Q: The target is a PqqD family protein from Brevibacillus antibioticus: MNLKYKIMETVSSVDIDGQRYLMDSKTANYFSLDPISIYVWEMLKESNDFETIVIRVVAEYNAQKEDVIVDIQSFIHDLIENGLLKVVS

The starting antibody Fv, numbered sequentially along each chain, is: VH: EVKLVESGPELKKPGETVKISCKASGFTLGSKAINWVKQAPGKGLKWMGWINLGTGVLTYADDFKGRFAFSLETSASTAYLQINNLKNEDTATYFCARRPPKEGPLGYWGQGTTLTVSS VL: DIVMTQAPATLSVTPGDRVSLSCRASQSILNFLYWYQQKSHESPRLLLKYATQSVSGIPSRFSGSGSGSDFTLTINSVEPEDVGMYYCQNDNIGIYTFGGGTKLEIK

The two are predicted to dock like this:
Amino acid sequence: MNLKYKIMETVSSVDIDGQRYLMDSKTANYFSLDPISIYVWEMLKESNDFETIVIRVVAEYNAQKEDVIVDIQSFIHDLIENGLLKVVS
Amino acid sequence: EVKLVESGPELKKPGETVKISCKASGFTLGSKAINWVKQAPGKGLKWMGWINLGTGVLTYADDFKGRFAFSLETSASTAYLQINNLKNEDTATYFCARRPPKEGPLGYWGQGTTLTVSS
Amino acid sequence: DIVMTQAPATLSVTPGDRVSLSCRASQSILNFLYWYQQKSHESPRLLLKYATQSVSGIPSRFSGSGSGSDFTLTINSVEPEDVGMYYCQNDNIGIYTFGGGTKLEIK
């Protein structure tokens, strides 16, 4: 289960007062990102696959792999459901 | 209380069109996506796809690209499943279902809408 | 596409039996595996999430095991009200696949 993702071209990111937001020009929606989500977002921009993102988050935050898997899956799932990201094989 | 309430049973003839509704109500902290699931008589569950009630973003499962259309009425918190050019194999119960936060993909289910397509 | 295979198709048991239902994925799906129960004339009900995790309001006699491609739902002591269909389901991050189901019935 080693999927790759593509950020939709309507999506941009912006920092406002130290807080990162994703903006979607098609829906006019904004999404705030916490620090771990910012880290994951940057790796999605670099075309990293799901398993690589897990490995990097575990190492960067010294986190439990099982918790990281669930959190990243949930975040990526939310991005896809909001039309910010799509799966490319 | 999170509730998904579907429209009532439908009896149709081949070639006709049906539109099934799923009204969402109650407090939710999770995904706004409404999933559609088909269950033919005596058969298992088959995922059809989802539509996000907030954004209108949607996905169809491969077997449901064609005669099937998801739509929404955001002001009524209602998702719709439309099936065009009905065929006998469309006879089934159609469920809507919703993902709660971190509970799993389909923690909330409607009661199902029975569709019968018969000559 | 991911294929989910359940076995057996039908399982006939006596109340009190410990039973196990199998679900296999055609490739590794990590722990993105969920179990559902569907009683006659009812909507499906989520039993277990992430292969092994309990769901609020579900009796403790239901437990899950496995990861990767081989998963098991265990009912520790079957009750008469457990009669119904049991489905496993993979969530490939927004693309869902159900198994064919196992029918549990009482002898």

A: All structures and binding outcomes here are computed, not measured.

Q: What comes of changing VH proline 101 to aspartate and VH glutamate 103 to glutamine?

A: The pair is predicted to be beneficial and becomes the baseline. Neither CDR-H3 position engaged the target consistently before, and now Gln103 only grazes target Ser74. VL Asn92 gains target Leu3, while VL Tyr96 loosens from target His77. These small shifts leave the gain unexplained.

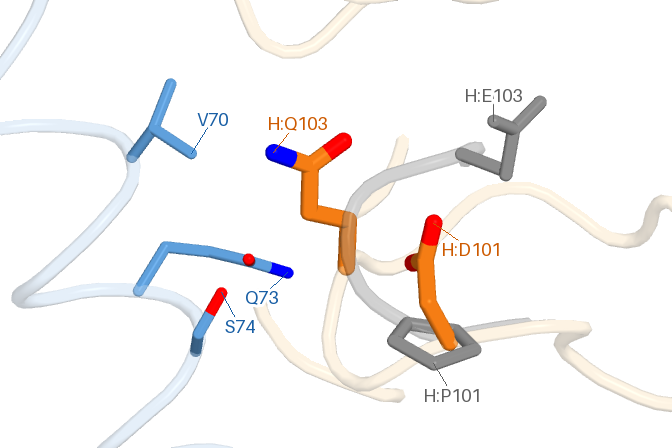
VH glutamate 103 to glutamine and proline 101 to aspartate near target Val70, Gln73 and Ser74, with old side chains gray, new ones orange and target residues blue. Dashes in these pictures mark polar contacts in a single prediction; the discussion ignores those that don't recur across predictions.

Q: What about VH arginine 99 to glutamine with VL tyrosine 96 to threonine?

A: This candidate is far less likely to bind, by the model, and yields no reliable complex. VH Arg99 hydrogen-bonded to target His77 and formed a salt bridge with target Glu81, whereas VL Tyr96 merely brushed that histidine. Losing the charge is the likelier cause.

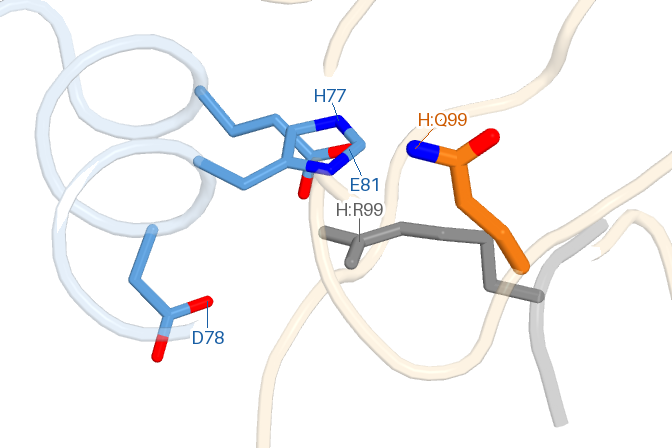
VH arginine 99 to glutamine, with target His77, Asp78 and Glu81.

Q: And VH arginine 99 to methionine, VH glycine 104 to arginine and VL glycine 94 to arginine?

A: They are predicted to be strongly deleterious, leaving the placement uncertain. Methionine cannot form the salt bridge, and both glycines lay close to target His77, where arginines may not fit.

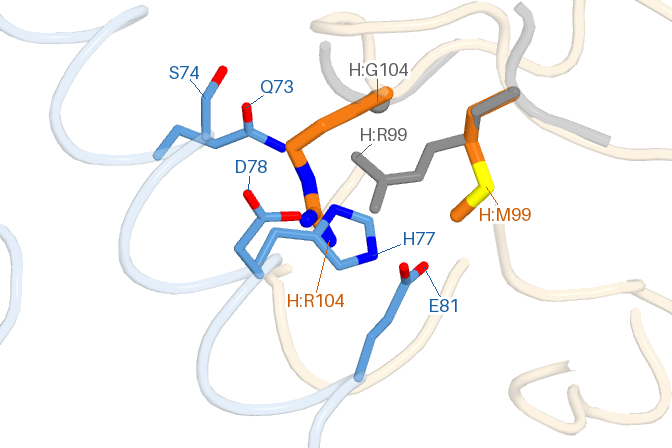
VH arginine 99 to methionine and glycine 104 to arginine, with target Gln73, His77 and Glu81.

Q: How does VL isoleucine 95 to arginine fare?

A: It is predicted to be neutral, so the baseline stays. Neither side chain in this CDR-L3 position keeps hold of the target, which may explain the tolerance.

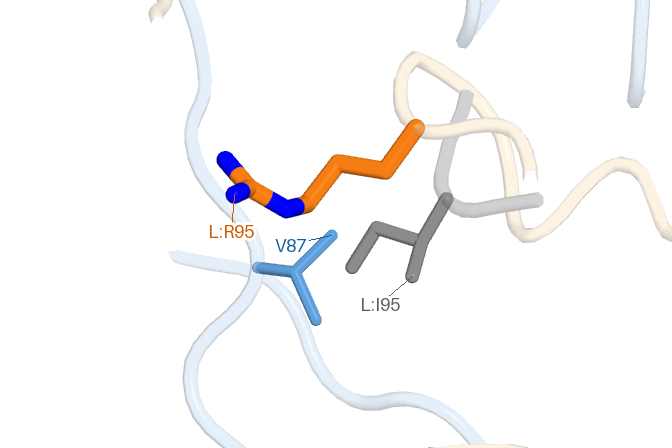
VL isoleucine 95 to arginine, with target Val87.

Q: Suppose VL glutamine 27 goes to tyrosine and VL glycine 94 to leucine?

A: By the model, that candidate is less likely to bind. VL Tyr27 trades a faint contact with target Asn2 for one with Met1, and VL Leu94 presses against target His77, Ile80 and Glu81. Despite new hydrogen bonds elsewhere, VH Ala33, Asn52 and Val57 lose contacts around target Glu81, suggesting that the added bulk displaces them.

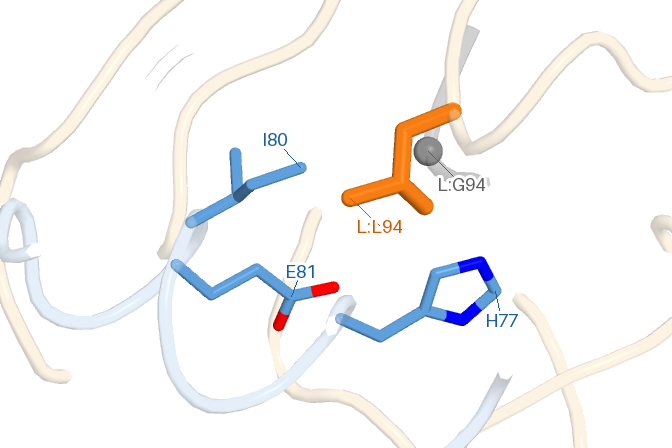
VL glycine 94 to leucine, with target His77, Ile80 and Glu81.

Q: What of VH arginine 99 to serine with VL tyrosine 50 to tryptophan?

A: The combination is predicted to be severely deleterious, with no dependable docking. Serine cannot replace the salt bridge. VL Tyr50 lay against target Val70 and hydrogen-bonded to target Gln73, and tryptophan lacks its hydroxyl, so either substitution could contribute.

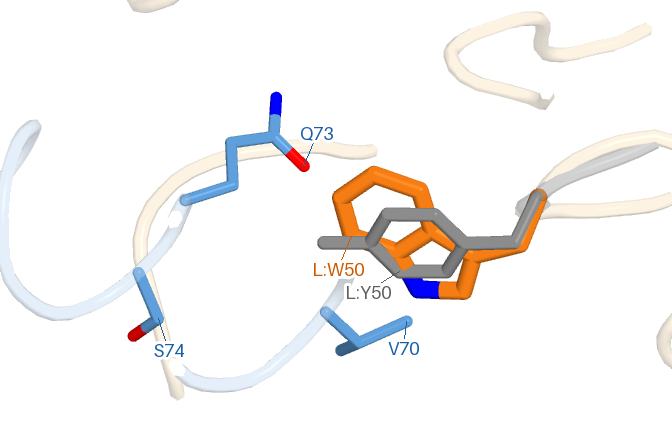
VL tyrosine 50 to tryptophan, with target Val70, Gln73 and Ser74.

Q: And VH valine 57 to serine plus VL aspartate 91 to glutamine?

A: This candidate is much less likely to bind, by the model, which cannot place it convincingly. VH Val57 covered target Glu81 and Gly83, and VL Asp91 hydrogen-bonded to target Gln73. Serine offers less nonpolar surface, while glutamine is longer than aspartate and uncharged.

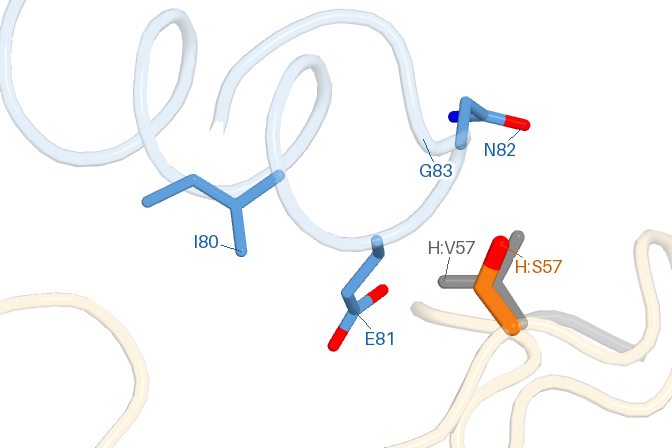
VH valine 57 to serine, with target Glu81, Asn82 and Gly83.

Q: What does VH glycine 104 to tyrosine do alone?

A: It is predicted to be deleterious. Glycine skimmed target Gln73 and His77, but tyrosine finds no lasting partner, although VL Tyr96 regains contact with that histidine. The loop may need glycine's flexibility or small size.

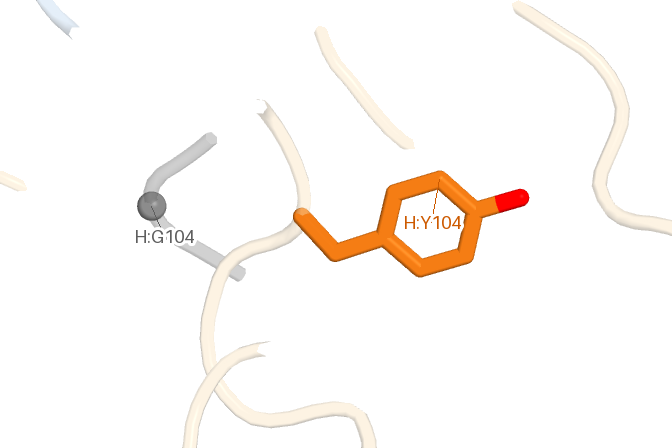
VH glycine 104 to tyrosine, with no target residue near enough to draw.

Q: How about VH valine 57 to arginine, arginine 99 to methionine and glycine 104 to methionine?

A: Together they are predicted to be highly deleterious, and no credible complex emerges. The salt bridge and loop glycine both go, and an arginine replacing the valine beside target Glu81 evidently fails to compensate.

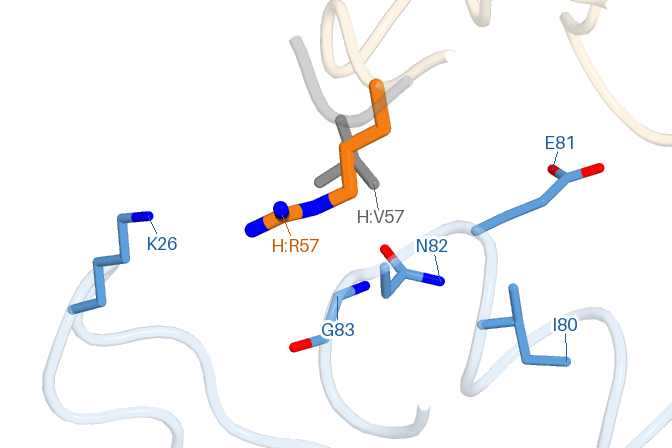
VH valine 57 to arginine, with target Ile80, Glu81 and Gly83.

Q: What follows from VH asparagine 52 to aspartate, VL tyrosine 34 to leucine and VL asparagine 92 to aspartate?

A: By the model, the candidate is far less likely to bind, and its position is unresolved. VH Asn52 hydrogen-bonded to the backbone of target Glu81, where aspartate could be repelled. VL Tyr34 grazed target Gln73 and VL Asn92 met target Met1 and Leu3, so blame may be shared.

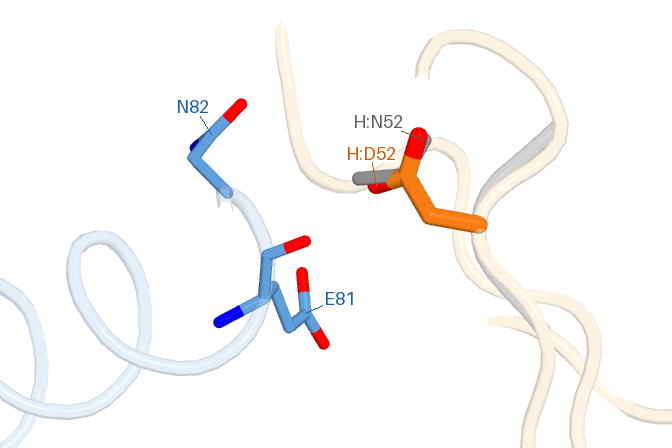
VH asparagine 52 to aspartate, with target Glu81 and Asn82.

Q: And VL phenylalanine 32 to arginine?

A: The substitution is predicted to be neutral and is not kept. Arginine loses target Met1 but retains Phe50, Ile69 and Gln73, while VH contacts rearrange around target Glu81. Its long aliphatic stem may stand in for the ring.

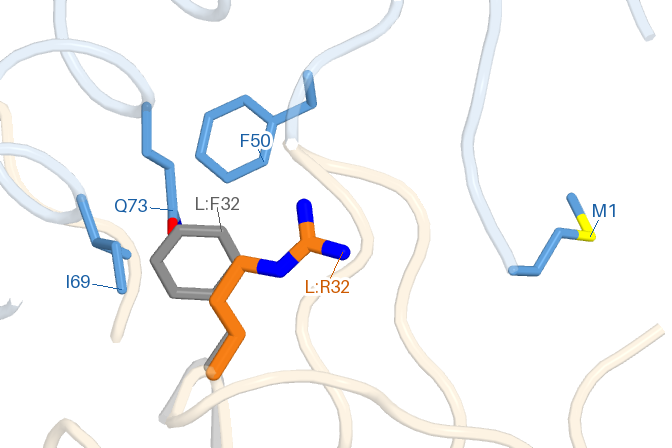
VL phenylalanine 32 to arginine, with target Met1, Phe50, Ile69 and Gln73.

Q: What happens with VH asparagine 52 to arginine and VL leucine 30 to phenylalanine?

A: This pair is predicted to be strongly deleterious. VL Phe30 keeps leucine's partners, target Met1, Phe50 and Glu51. VH Arg52 swaps the backbone bond at target Glu81 for one to Asn82, and VH Ser31 loses its bond to that glutamate. New polar contacts, including a salt bridge from VH Lys32 to target Asp78, apparently cannot compensate.

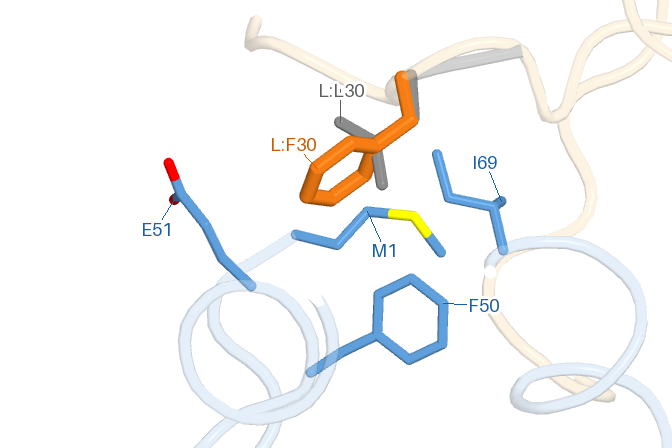
VL leucine 30 to phenylalanine, with target Met1, Phe50 and Glu51.

Q: What about VH lysine 102 to histidine, VH glycine 107 to isoleucine and VL phenylalanine 32 to leucine?

A: This candidate is more likely to bind, by the model, and becomes the baseline. VH His102 rests against target Ser74, which lysine only brushed, while VH position 107 stays off the target. VL Leu32 gives up target Gln73 but keeps the hydrophobic Met1, Phe50 and Ile69. VL Gln27 and VH Thr55 gain hydrogen bonds to the target backbone. No single substitution can be credited.

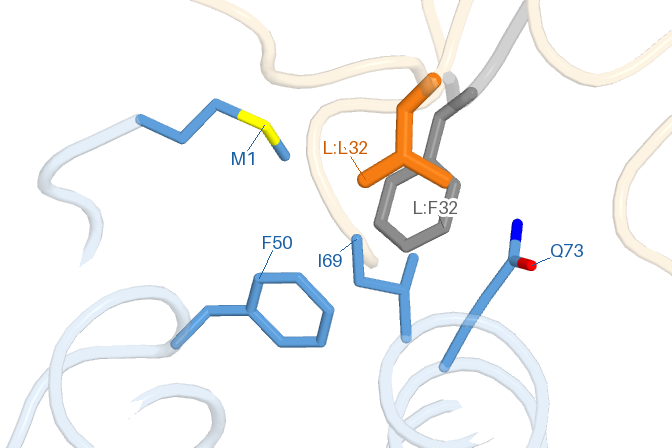
VL phenylalanine 32 to leucine, with target Met1, Phe50, Ile69 and Gln73.

Q: And VH histidine 102 to asparagine with VL isoleucine 93 to asparagine?

A: They are predicted to be heavily deleterious. VH Asn102 exchanges contact with target Ser74 for a backbone hydrogen bond to His77. VL Ile93 nestled among target Met1, Tyr5, Phe50, Gln73 and Ile76, but asparagine keeps only Tyr5 and Ile76. A polar amide probably suits this largely hydrophobic patch poorly.

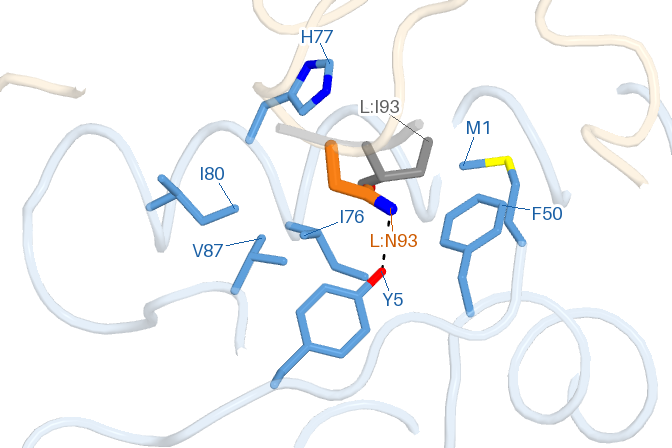
VL isoleucine 93 to asparagine, with target Met1, Tyr5, Phe50 and Ile76.

Q: How does VH proline 105 to tyrosine fare?

A: It is predicted to be beneficial and joins the baseline. Neither residue touches the target consistently, so contacts do not explain it. A change in CDR-H3 shape is one possibility.

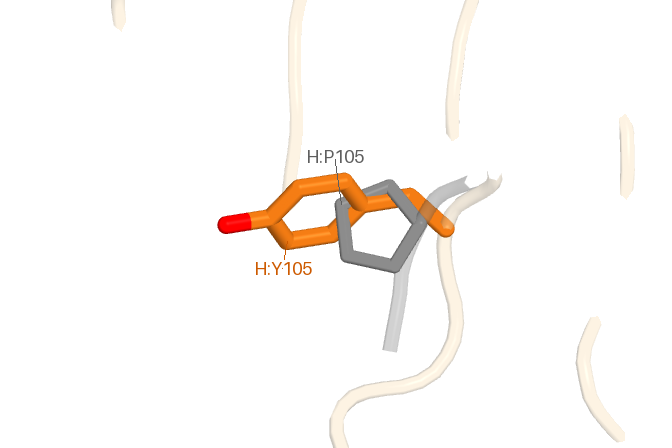
VH proline 105 to tyrosine, with no target residue near enough to draw.

Q: What of VL isoleucine 29 to tryptophan?

A: By the model, it makes the candidate much less likely to bind. Isoleucine lay against target Met1, whereas tryptophan just grazes target Asn2. VL Gln27 leans onto the methionine, but VL Leu32 and Ile93 lose it, and the backbone bond from VL Ser28 disappears. The large ring probably distorts this cradle.

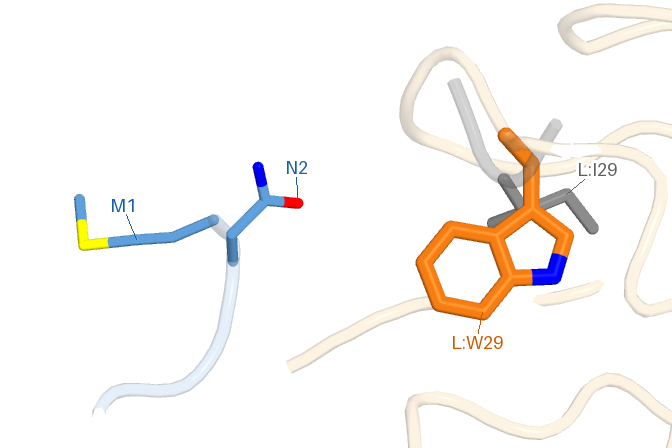
VL isoleucine 29 to tryptophan, with target Met1 and Asn2.

Q: And VH arginine 99 to lysine with VL aspartate 91 to asparagine?

A: These are predicted to be severely deleterious, giving no trustworthy complex. Both original residues hydrogen-bonded to target His77, with VL Asp91 also bonding to target Gln73. Lysine keeps the charge but lacks arginine's geometry, and asparagine keeps the shape but loses the charge. Either could matter.

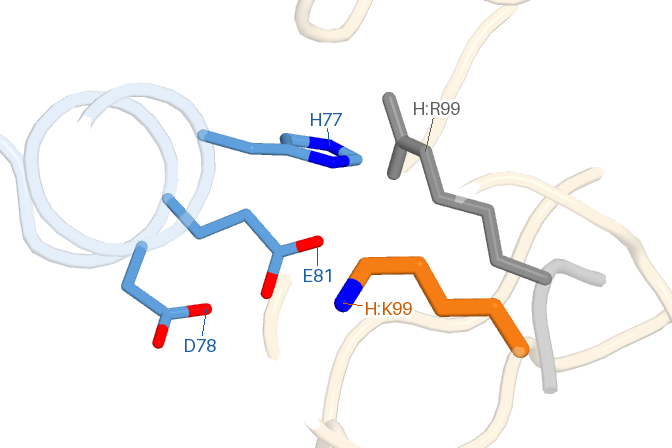
VH arginine 99 to lysine, with target His77, Asp78 and Glu81.

Q: What does VL asparagine 92 to tyrosine do?

A: It is predicted to be deleterious. Asparagine sat against target Met1 and Leu3, while tyrosine only skims target Tyr5, Phe50 and Glu51. VH Gly104 gains a backbone bond to target Gln73, but VL Ser28, Ile29 and Leu32 all lose target Met1, suggesting that the ring dislodges it.

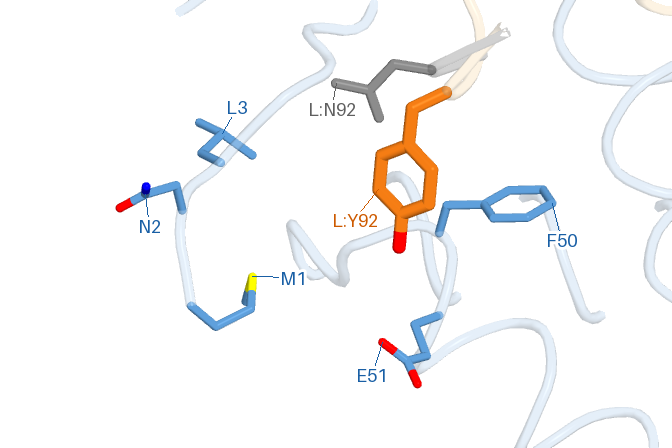
VL asparagine 92 to tyrosine, with target Met1, Leu3 and Phe50.

Q: Which design is best overall?

A: The baseline carrying VH Asp101, His102, Gln103, Tyr105 and Ile107 with VL Leu32 is far more likely to bind than the start, by the model, and its interface is confidently predicted: VH: EVKLVESGPELKKPGETVKISCKASGFTLGSKAINWVKQAPGKGLKWMGWINLGTGVLTYADDFKGRFAFSLETSASTAYLQINNLKNEDTATYFCARRPDHQGYLIYWGQGTTLTVSS VL: DIVMTQAPATLSVTPGDRVSLSCRASQSILNLLYWYQQKSHESPRLLLKYATQSVSGIPSRFSGSGSGSDFTLTINSVEPEDVGMYYCQNDNIGIYTFGGGTKLEIK

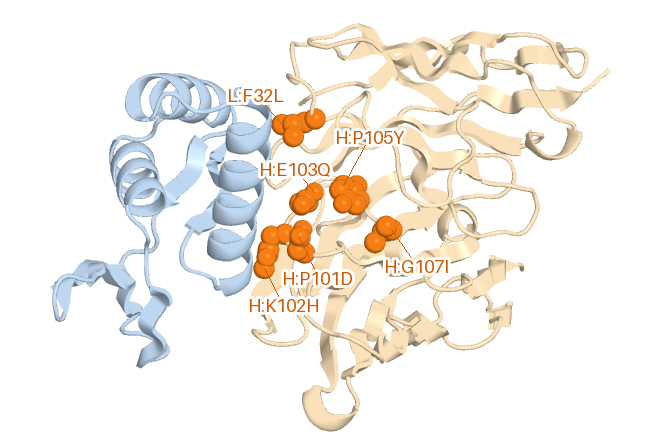
The final complex, target pale blue and binder pale orange, with side chains that differ from the start as orange spheres.

Q: What does this target want from a binder?

A: The predictions favor a polar grip on the target helix bearing Gln73, His77 and Glu81. VH Arg99 bridges the histidine and glutamate, VL Asp91 bonds to the glutamine and histidine, and VL Tyr34 and Tyr50 also bond to the glutamine. Compact polar VH Ser31, Asn52 and Thr55 surround target Glu81, with VH Trp50 and Val57 providing nonpolar cover.

They also favor aliphatic VL Ile29, Leu30, Leu32 and Ile93 over the patch formed by target Met1, Phe50, Ile69 and Ile76, with a small VL Asn92 alongside.

The predictions disfavor large rings at VL 29, VL 92 and VH 104. Every candidate replacing VH Arg99, VH Asn52, VL Asp91 or VL Ile93 also fares much worse, though always with other substitutions present. Room for improvement appears in CDR-H3, even at positions away from the target.